Designing a minibinder for Regulation of nuclear pre-mRNA domain-containing protein 1A

Target sequence: MSAFSEAALEKKLSELSNSQQSVQTLSLWLIHHRKHSRPIVTVWERELRKAKPNRKLTFLYLANDVIQNSKRKGPEFTKDFAPVIVEAFKHVSSETDESCKKHLGRVLSIWEERSVYENDVLEQLKQALYGDKKPRKRTYEQIKVDENENCSSLGSPSEPPQIKNLEKGSLKW

Starting binder: QSEEEFDRLAELFERLLAEVESEGDFERAFRRFERLTDNIKDKELREFFIEFFENFIRNRGYFRQ

All structures and outcomes here come from computer prediction, and none has been confirmed by experiment.

1. What happens with Phe6Thr + Glu21Ile? Binder Phe6 rests on target Leu28, Trp29 and His32, while binder Glu21 hydrogen-bonds to the target backbone at Gln20 and Gln21. Computed binding goes down sharply. Thr6 keeps only His32, and isoleucine has no polar group to make those bonds, so either replacement could be responsible.

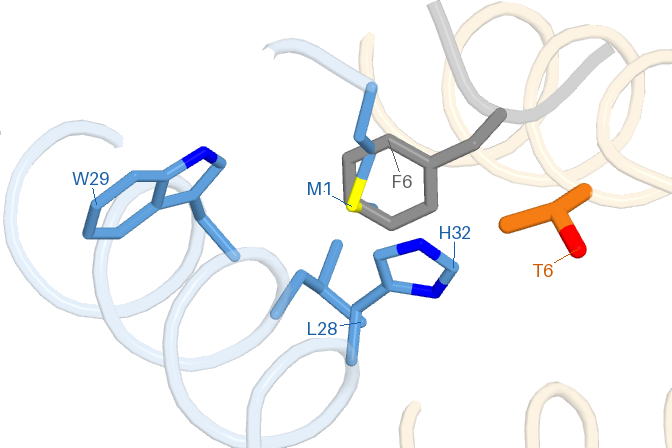
Phe6Thr near target Met1, Leu28, Trp29 and His32, with the old side chain gray, the new one orange and target residues blue. Each close-up shows one of several predicted models, with close polar atoms joined by dashes; the description keeps to bonds found in a majority of the models.

2. How does Phe26Glu + Phe56Lys compare with the current lead, the starting binder? Phe26 has no lasting target contact, while Phe56, in the third helix, lies against target Gln20 and Gln24. The calculation disfavors this candidate. Lys56 only grazes the target, suggesting that a flexible chain covers these glutamines poorly, though Glu26 might also disturb the binder's fold.

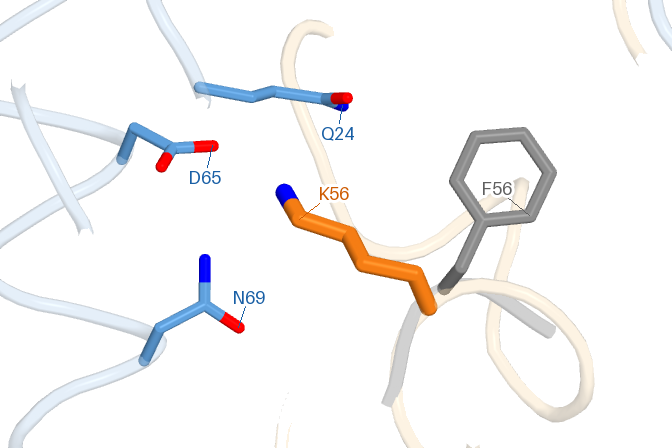
Phe56Lys near target Gln24, Asp65 and Asn69, with the old binder overlaid on the new pose.

3. What about Phe6Val + Phe56Tyr, changing the rings over target Leu28 and Trp29 and over target Gln20 and Gln24? This candidate is predicted to bind more weakly. Tyr56 preserves the old contacts, whereas Val6 touches target Met1 and His32 but misses Leu28 and Trp29, making the smaller side chain the likelier cause.

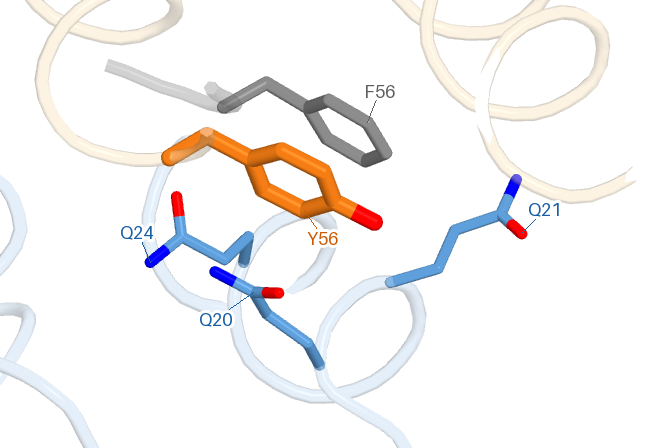
Phe56Tyr beside target Gln20, Gln21 and Gln24.

4. How does Phe6Leu + Ile57Val fare? Both stay hydrophobic, replacing the ring beside target Trp29 and an isoleucine that just brushes target Leu171. The pair is predicted to be very harmful. No reliable binding arrangement emerges, so contacts cannot explain the result.

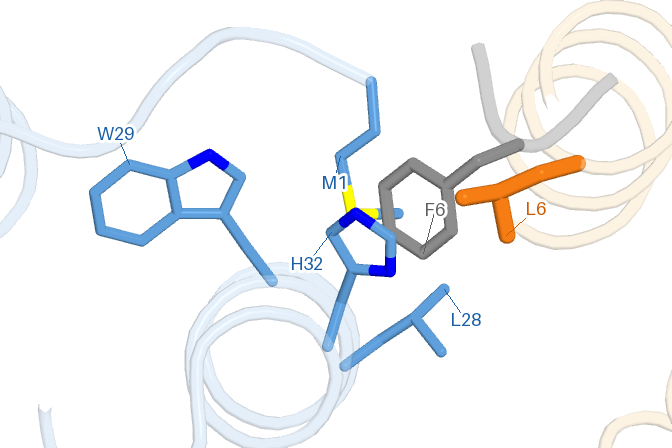
Phe6Leu with target Met1, Leu28, Trp29 and His32.

5. What follows from Phe48Leu + Asn55Ile in the third helix? Phe48 touches target Leu28, Ile31 and Lys73, and Asn55 hydrogen-bonds to target Asn69. The change is predicted to be neutral, and the current lead stays. Leu48 keeps all three partners and Ile55 rests against Asn69, so nonpolar contact may be enough at both positions.

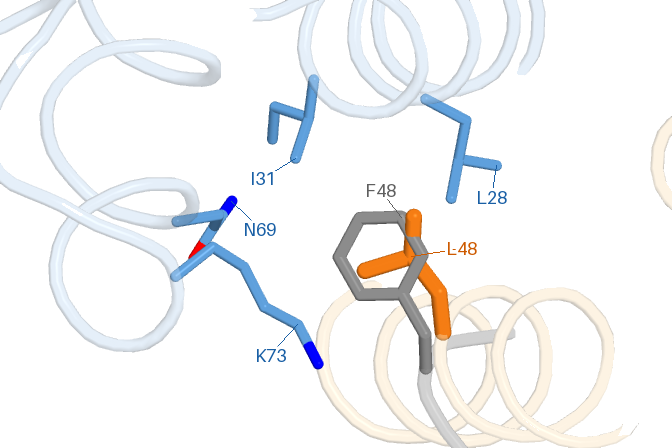
Phe48Leu among target Leu28, Ile31, Asn69 and Lys73.

6. What is the effect of Phe6Tyr + Arg60Met? One adds a hydroxyl to the ring on target Leu28, Trp29 and His32, and the other replaces an arginine that skims target Gln20. Computed binding goes down. Tyr6 contacts target Met1 and His32 but leaves Leu28 and Trp29, while Met60 hardly reaches the target. The hydroxyl may fit poorly, though its effect is not isolated.

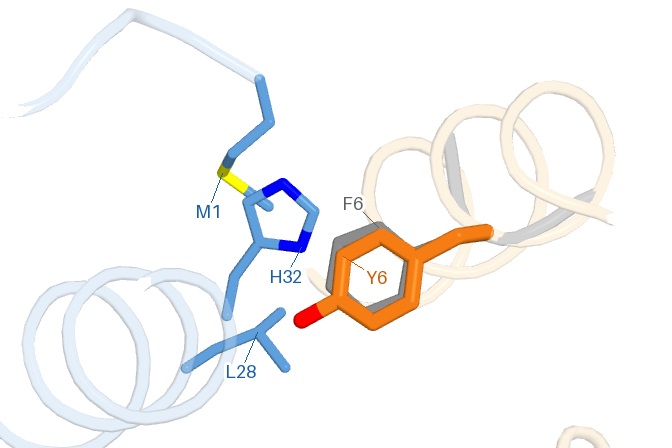
Phe6Tyr near target Met1, Leu28 and His32, with the old binder overlaid on the new pose.

7. Where does Glu21Ser + Phe63Gln take the design? Binder Glu21 bonds to the target backbone, and Phe63, in the tail, lies on target Gln20, Val23 and Tyr61. The combination is predicted to be deleterious. Ser21 seems too short to hold a contact, and Gln63 gains a hydrogen bond to Gln20's backbone but gives up the hydrophobic Val23.

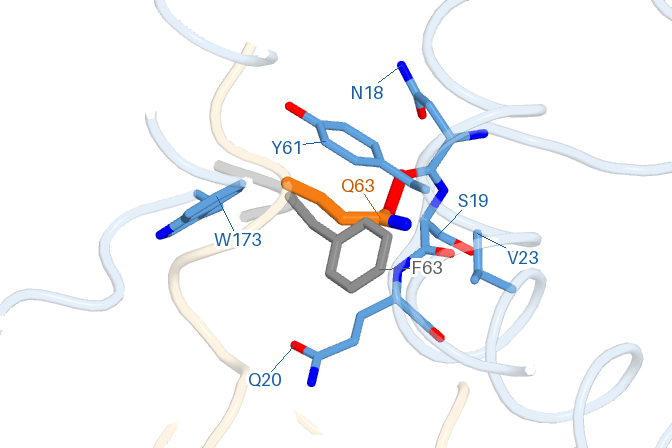
Phe63Gln with target Asn18, Ser19, Gln20, Val23, Tyr61 and Trp173.

8. What does Glu14Phe + Glu54Arg do? Glu14, in the first helix, touches target Thr25, and Glu54 has no regular partner. The candidate is disfavored by the calculation. Phe14 spreads across target Gln21, Thr25 and Leu28, but the binder shifts and Phe6 loses target Trp29. Arg54 finds no partner either. Added bulk may cost more elsewhere than it gains locally.

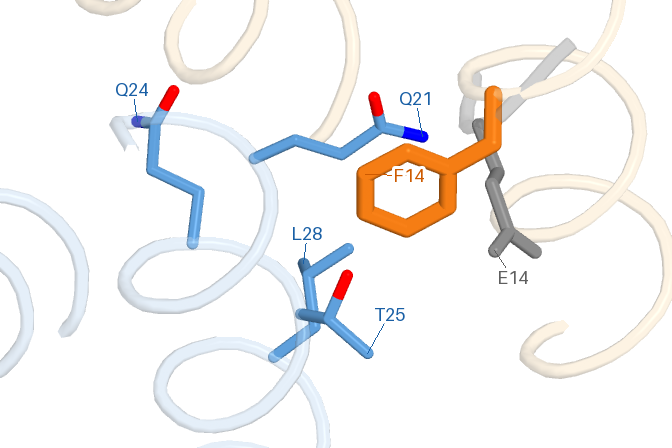
Glu14Phe near target Gln21, Gln24, Thr25 and Leu28, with the old binder overlaid on the new pose.

9. How does the calculation treat Asp7Ser + Asn59Arg? Asp7 touches target Met1 and hydrogen-bonds to Ser2, while Asn59 sits loosely near target Asp65. The pair is predicted to be harmless, with no gain to carry forward. Ser7 keeps the bond, and Arg59 adds a salt bridge to Asp65 and a hydrogen bond to target Asn69. Lost packing on target Ser27 and Val23 may offset these.

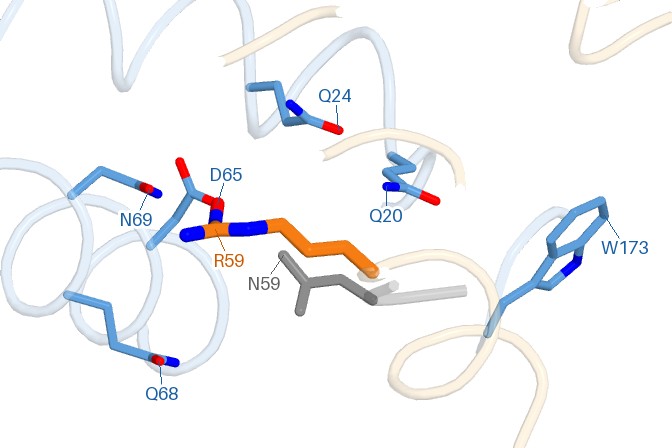
Asn59Arg with target Gln20, Gln24, Asp65, Gln68, Asn69 and Trp173.

10. What if Phe6His + Phe56Arg puts polar side chains in place of the rings on target Trp29 and Gln24? Much weaker binding is predicted. Arg56 still lies along target Gln20 and Gln24, but His6 retains only target His32. Uncovering target Leu28 and Trp29 is again a plausible cost.

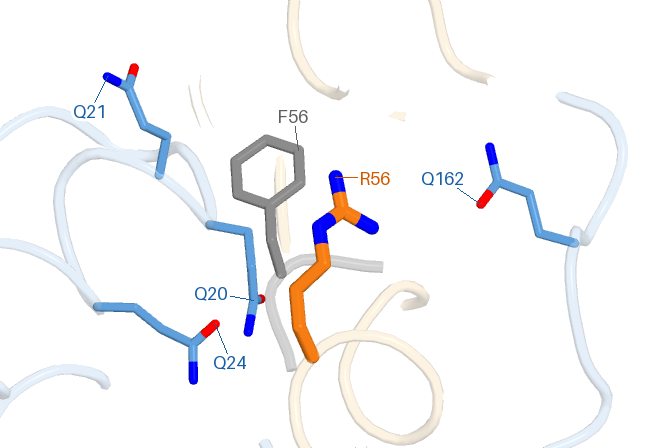
Phe56Arg beside target Gln20, Gln21, Gln24 and Gln162.

11. What comes of Phe48Glu + Phe63Leu? The old rings meet target Leu28, Ile31 and Lys73, and target Gln20, Val23 and Tyr61, respectively. Computed binding falls. Glu48 forms a salt bridge with Lys73 but leaves both hydrophobic partners, and Leu63 holds no lasting contact. One charge pair apparently cannot repay that much packing.

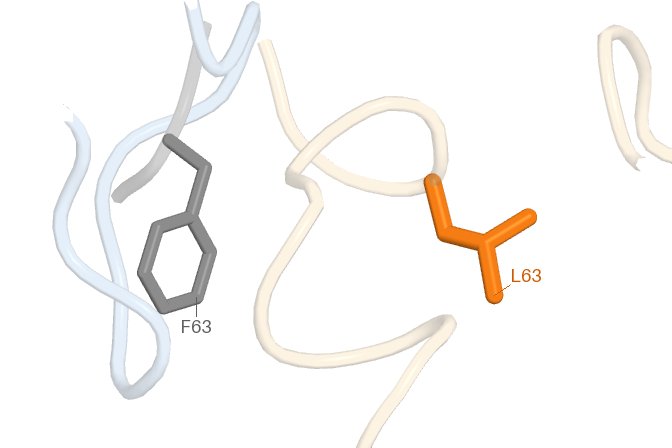
Phe63Leu, with the old binder overlaid on the new pose and no target residue near enough to draw.

12. How about Phe13Met + Phe48Ile? Phe13 covers target Gln24, Thr25 and Leu28, and Phe48 meets Leu28 from the third helix. The calculation strongly disfavors the pair. Met13 loses Thr25, and Ile48 loses Leu28, which leucine at that position kept. Isoleucine's branching near the backbone may limit its reach, although Met13 could matter as much.

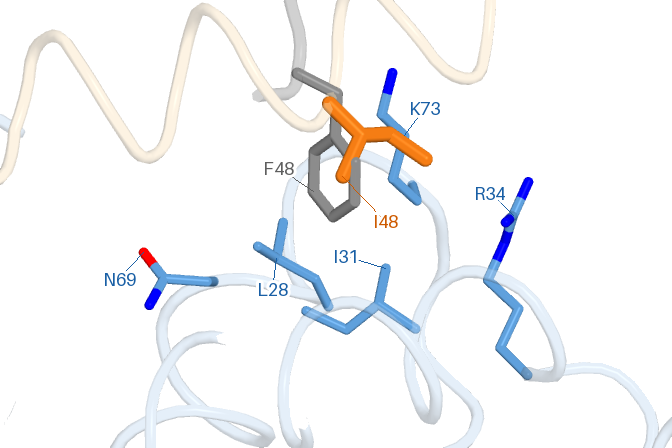
Phe48Ile among target Leu28, Ile31, Arg34, Asn69 and Lys73.

13. What results from Phe6Leu + Phe63Ala, which replaces the rings on target Trp29 and Tyr61, at opposite ends of the binder? The effect is predicted to be severely deleterious. The model settles on no trustworthy arrangement, leaving no contacts to interpret. Both candidates with Leu6 behave this way, which casts suspicion on it without isolating it.

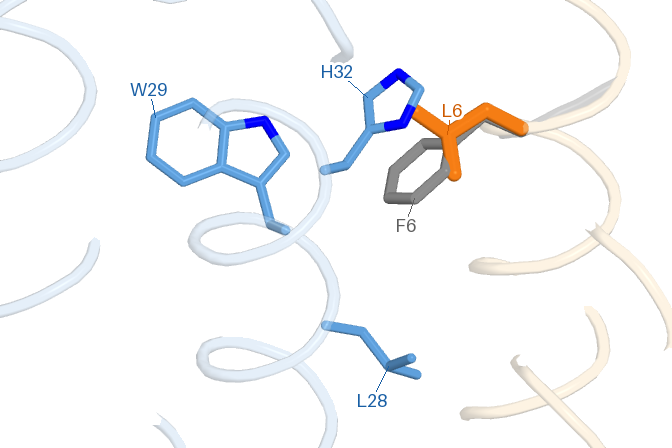
Phe6Leu with target Leu28, Trp29 and His32, the variant overlaid on the earlier design's pose.

14. How does Phe52Val + Glu54Asn turn out? Phe52 sits centrally, against target Gln24, Ser27, Leu28, Ile31 and Asn69, while Glu54 has no stable contact. Computed binding drops steeply. Val52 loses Ser27 and Ile31, and Asn54 remains unengaged. Valine probably leaves space unfilled and offers no polar interaction in return.

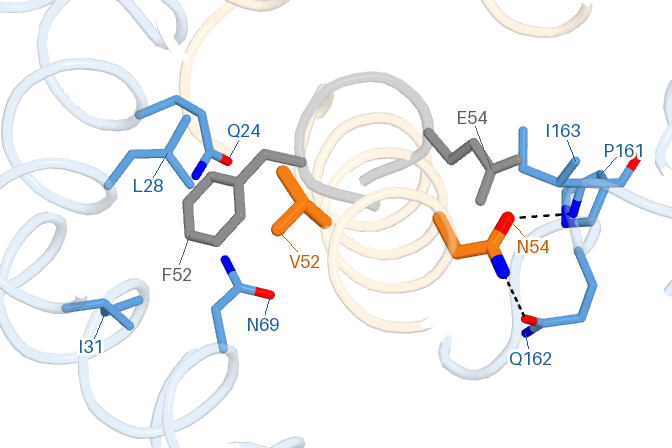
Phe52Val + Glu54Asn with target Gln24, Leu28, Ile31, Asn69, Pro161, Gln162 and Ile163.

15. And Asp7Glu + Phe52Arg? These change the acid touching target Met1 and Ser2 and the central ring spanning target Gln24 to Asn69. The candidate is predicted to bind more tightly and becomes the current lead. Arg52 also loses Ser27 and Ile31, but keeps Gln24, Leu28 and Asn69 and forms a salt bridge with target Asp65. Its long stem and charged tip likely suit this mixed surface. Glu7, now bonded to Ser2's backbone, may contribute.

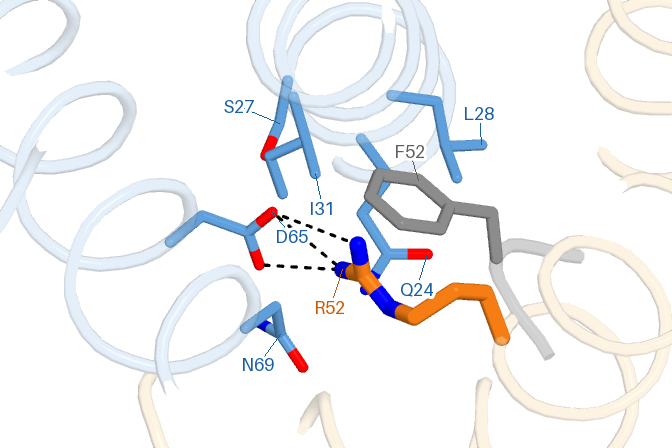
Phe52Arg among target Gln24, Ser27, Leu28, Ile31, Asp65 and Asn69.

16. What does Gly61Glu + Phe63Tyr do to this lead? Binder Gly61 has no persistent contact, and Phe63 now touches target Tyr61, with a backbone hydrogen bond to target Arg106. The pair is predicted to be beneficial, and both replacements are carried forward. Tyr63 lies on target Gln20, Val23 and Tyr61 and hydrogen-bonds to Asp65, plausibly adding a polar anchor to the ring's packing. Glu61 shows no firm contact but might steady the helix.

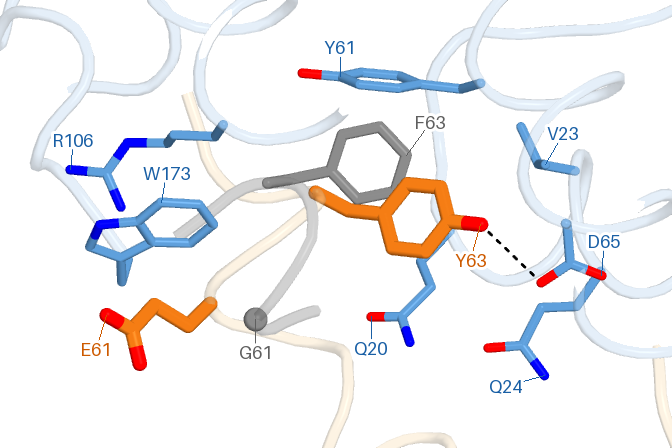
Gly61Glu + Phe63Tyr with target Gln20, Val23, Gln24, Tyr61, Asp65, Arg106 and Trp173.

17. What happens under Phe13Met + Arg52Glu? Phe13 rests on target Gln24, Thr25 and Leu28, and Arg52 bonds to target Asp65 and Asn69. Computed binding goes far down. The binder docks differently, with Glu52 paired to target Arg72 and Lys73 and Met13 out of steady contact. Repulsion from Asp65 may drive the move, though Met13 also accompanied a large predicted loss earlier.

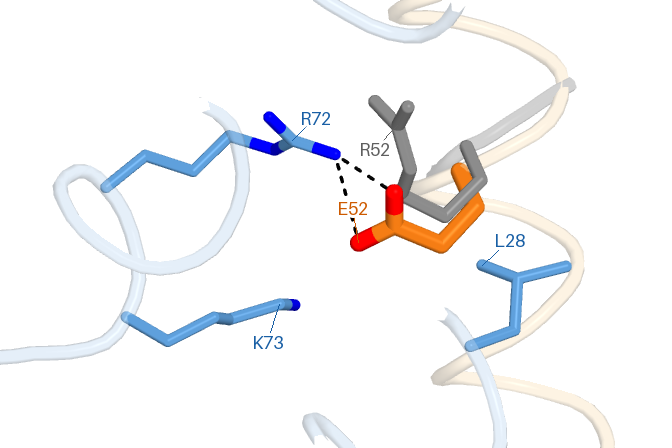
Arg52Glu near target Leu28, Arg72 and Lys73, with the old binder overlaid on the new pose.

18. How does Leu12Ala + Arg52Ala compare? Leu12 has no lasting target contact, while Arg52 reaches target Gln24, Leu28, Asp65 and Asn69. The pair is predicted to be highly harmful. Ala52 keeps a backbone bond to Gln24 and touches Leu28, but cannot reach Asp65 or Asn69. That is the likely cost, although Ala12 could loosen the binder itself.

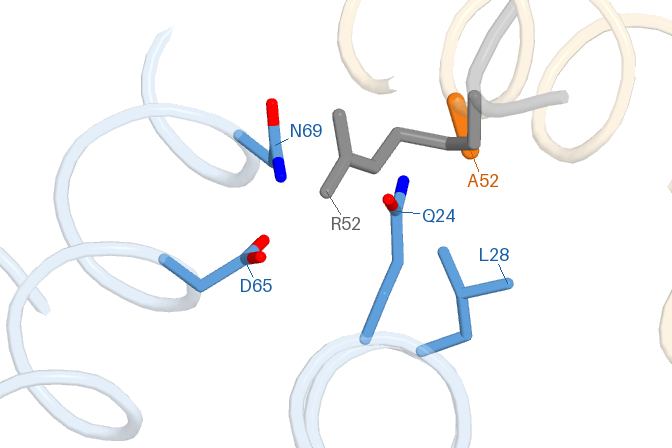
Arg52Ala with target Gln24, Leu28, Asp65 and Asn69.

19. What is the result of Glu14Asp + Arg64Pro? Glu14 leans on target Thr25, and Arg64, in the tail, only grazes target His103. The calculation favors this candidate, and it becomes the current lead. Asp14 hydrogen-bonds to target Gln21 and Thr25, while Pro64 rests on target Tyr61. The shorter acid may be better placed and proline may stiffen the tail, but their contributions cannot be separated.

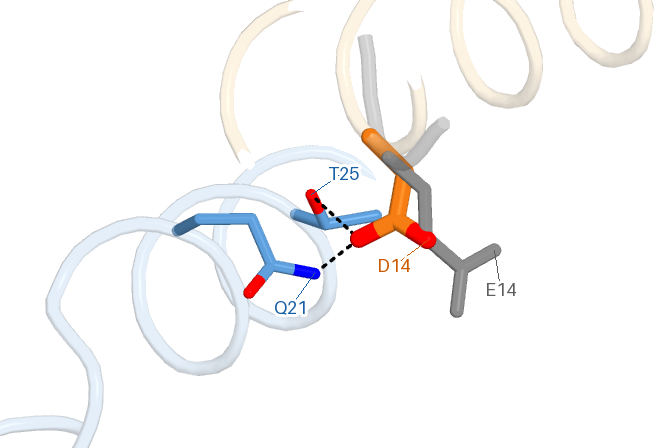
Glu14Asp beside target Gln21 and Thr25.

The best design overall carries Asp7Glu + Glu14Asp + Phe52Arg + Gly61Glu + Phe63Tyr + Arg64Pro and is predicted to bind much more tightly than the starting binder. Its interface is modelled with confidence and also includes a salt bridge from binder Glu61 to target Arg114.

Final binder: QSEEEFERLAELFDRLLAEVESEGDFERAFRRFERLTDNIKDKELREFFIERFENFIRNREYYPQ

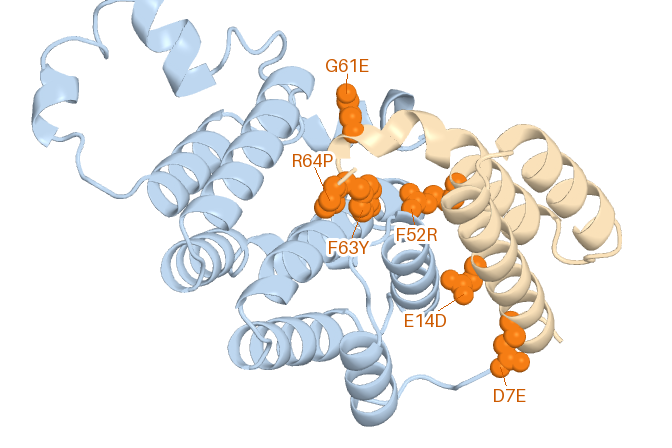
The final complex, with the target pale blue, the binder pale orange and side chains that differ from the start as orange spheres.

Since every replacement came paired, lessons about single positions are inferences. The predictions favor hydrophobic cover around target Leu28, with phenylalanine at binder positions 6 and 13 and phenylalanine or leucine at 48. They also favor a ring at binder position 56 against target Gln20.

Around that core, the predictions favor side chains that both pack and bond. Binder Arg52 and Tyr63 reach target Asp65, binder Asp14 and Glu21 hydrogen-bond along the target's Gln20 to Thr25 stretch, and binder Pro64 joins Tyr63 on target Tyr61. They argue against replacing binder Phe6 or Phe13, putting a small or acidic residue at 52, removing the ring at 63, or giving up hydrophobic packing for a lone salt bridge.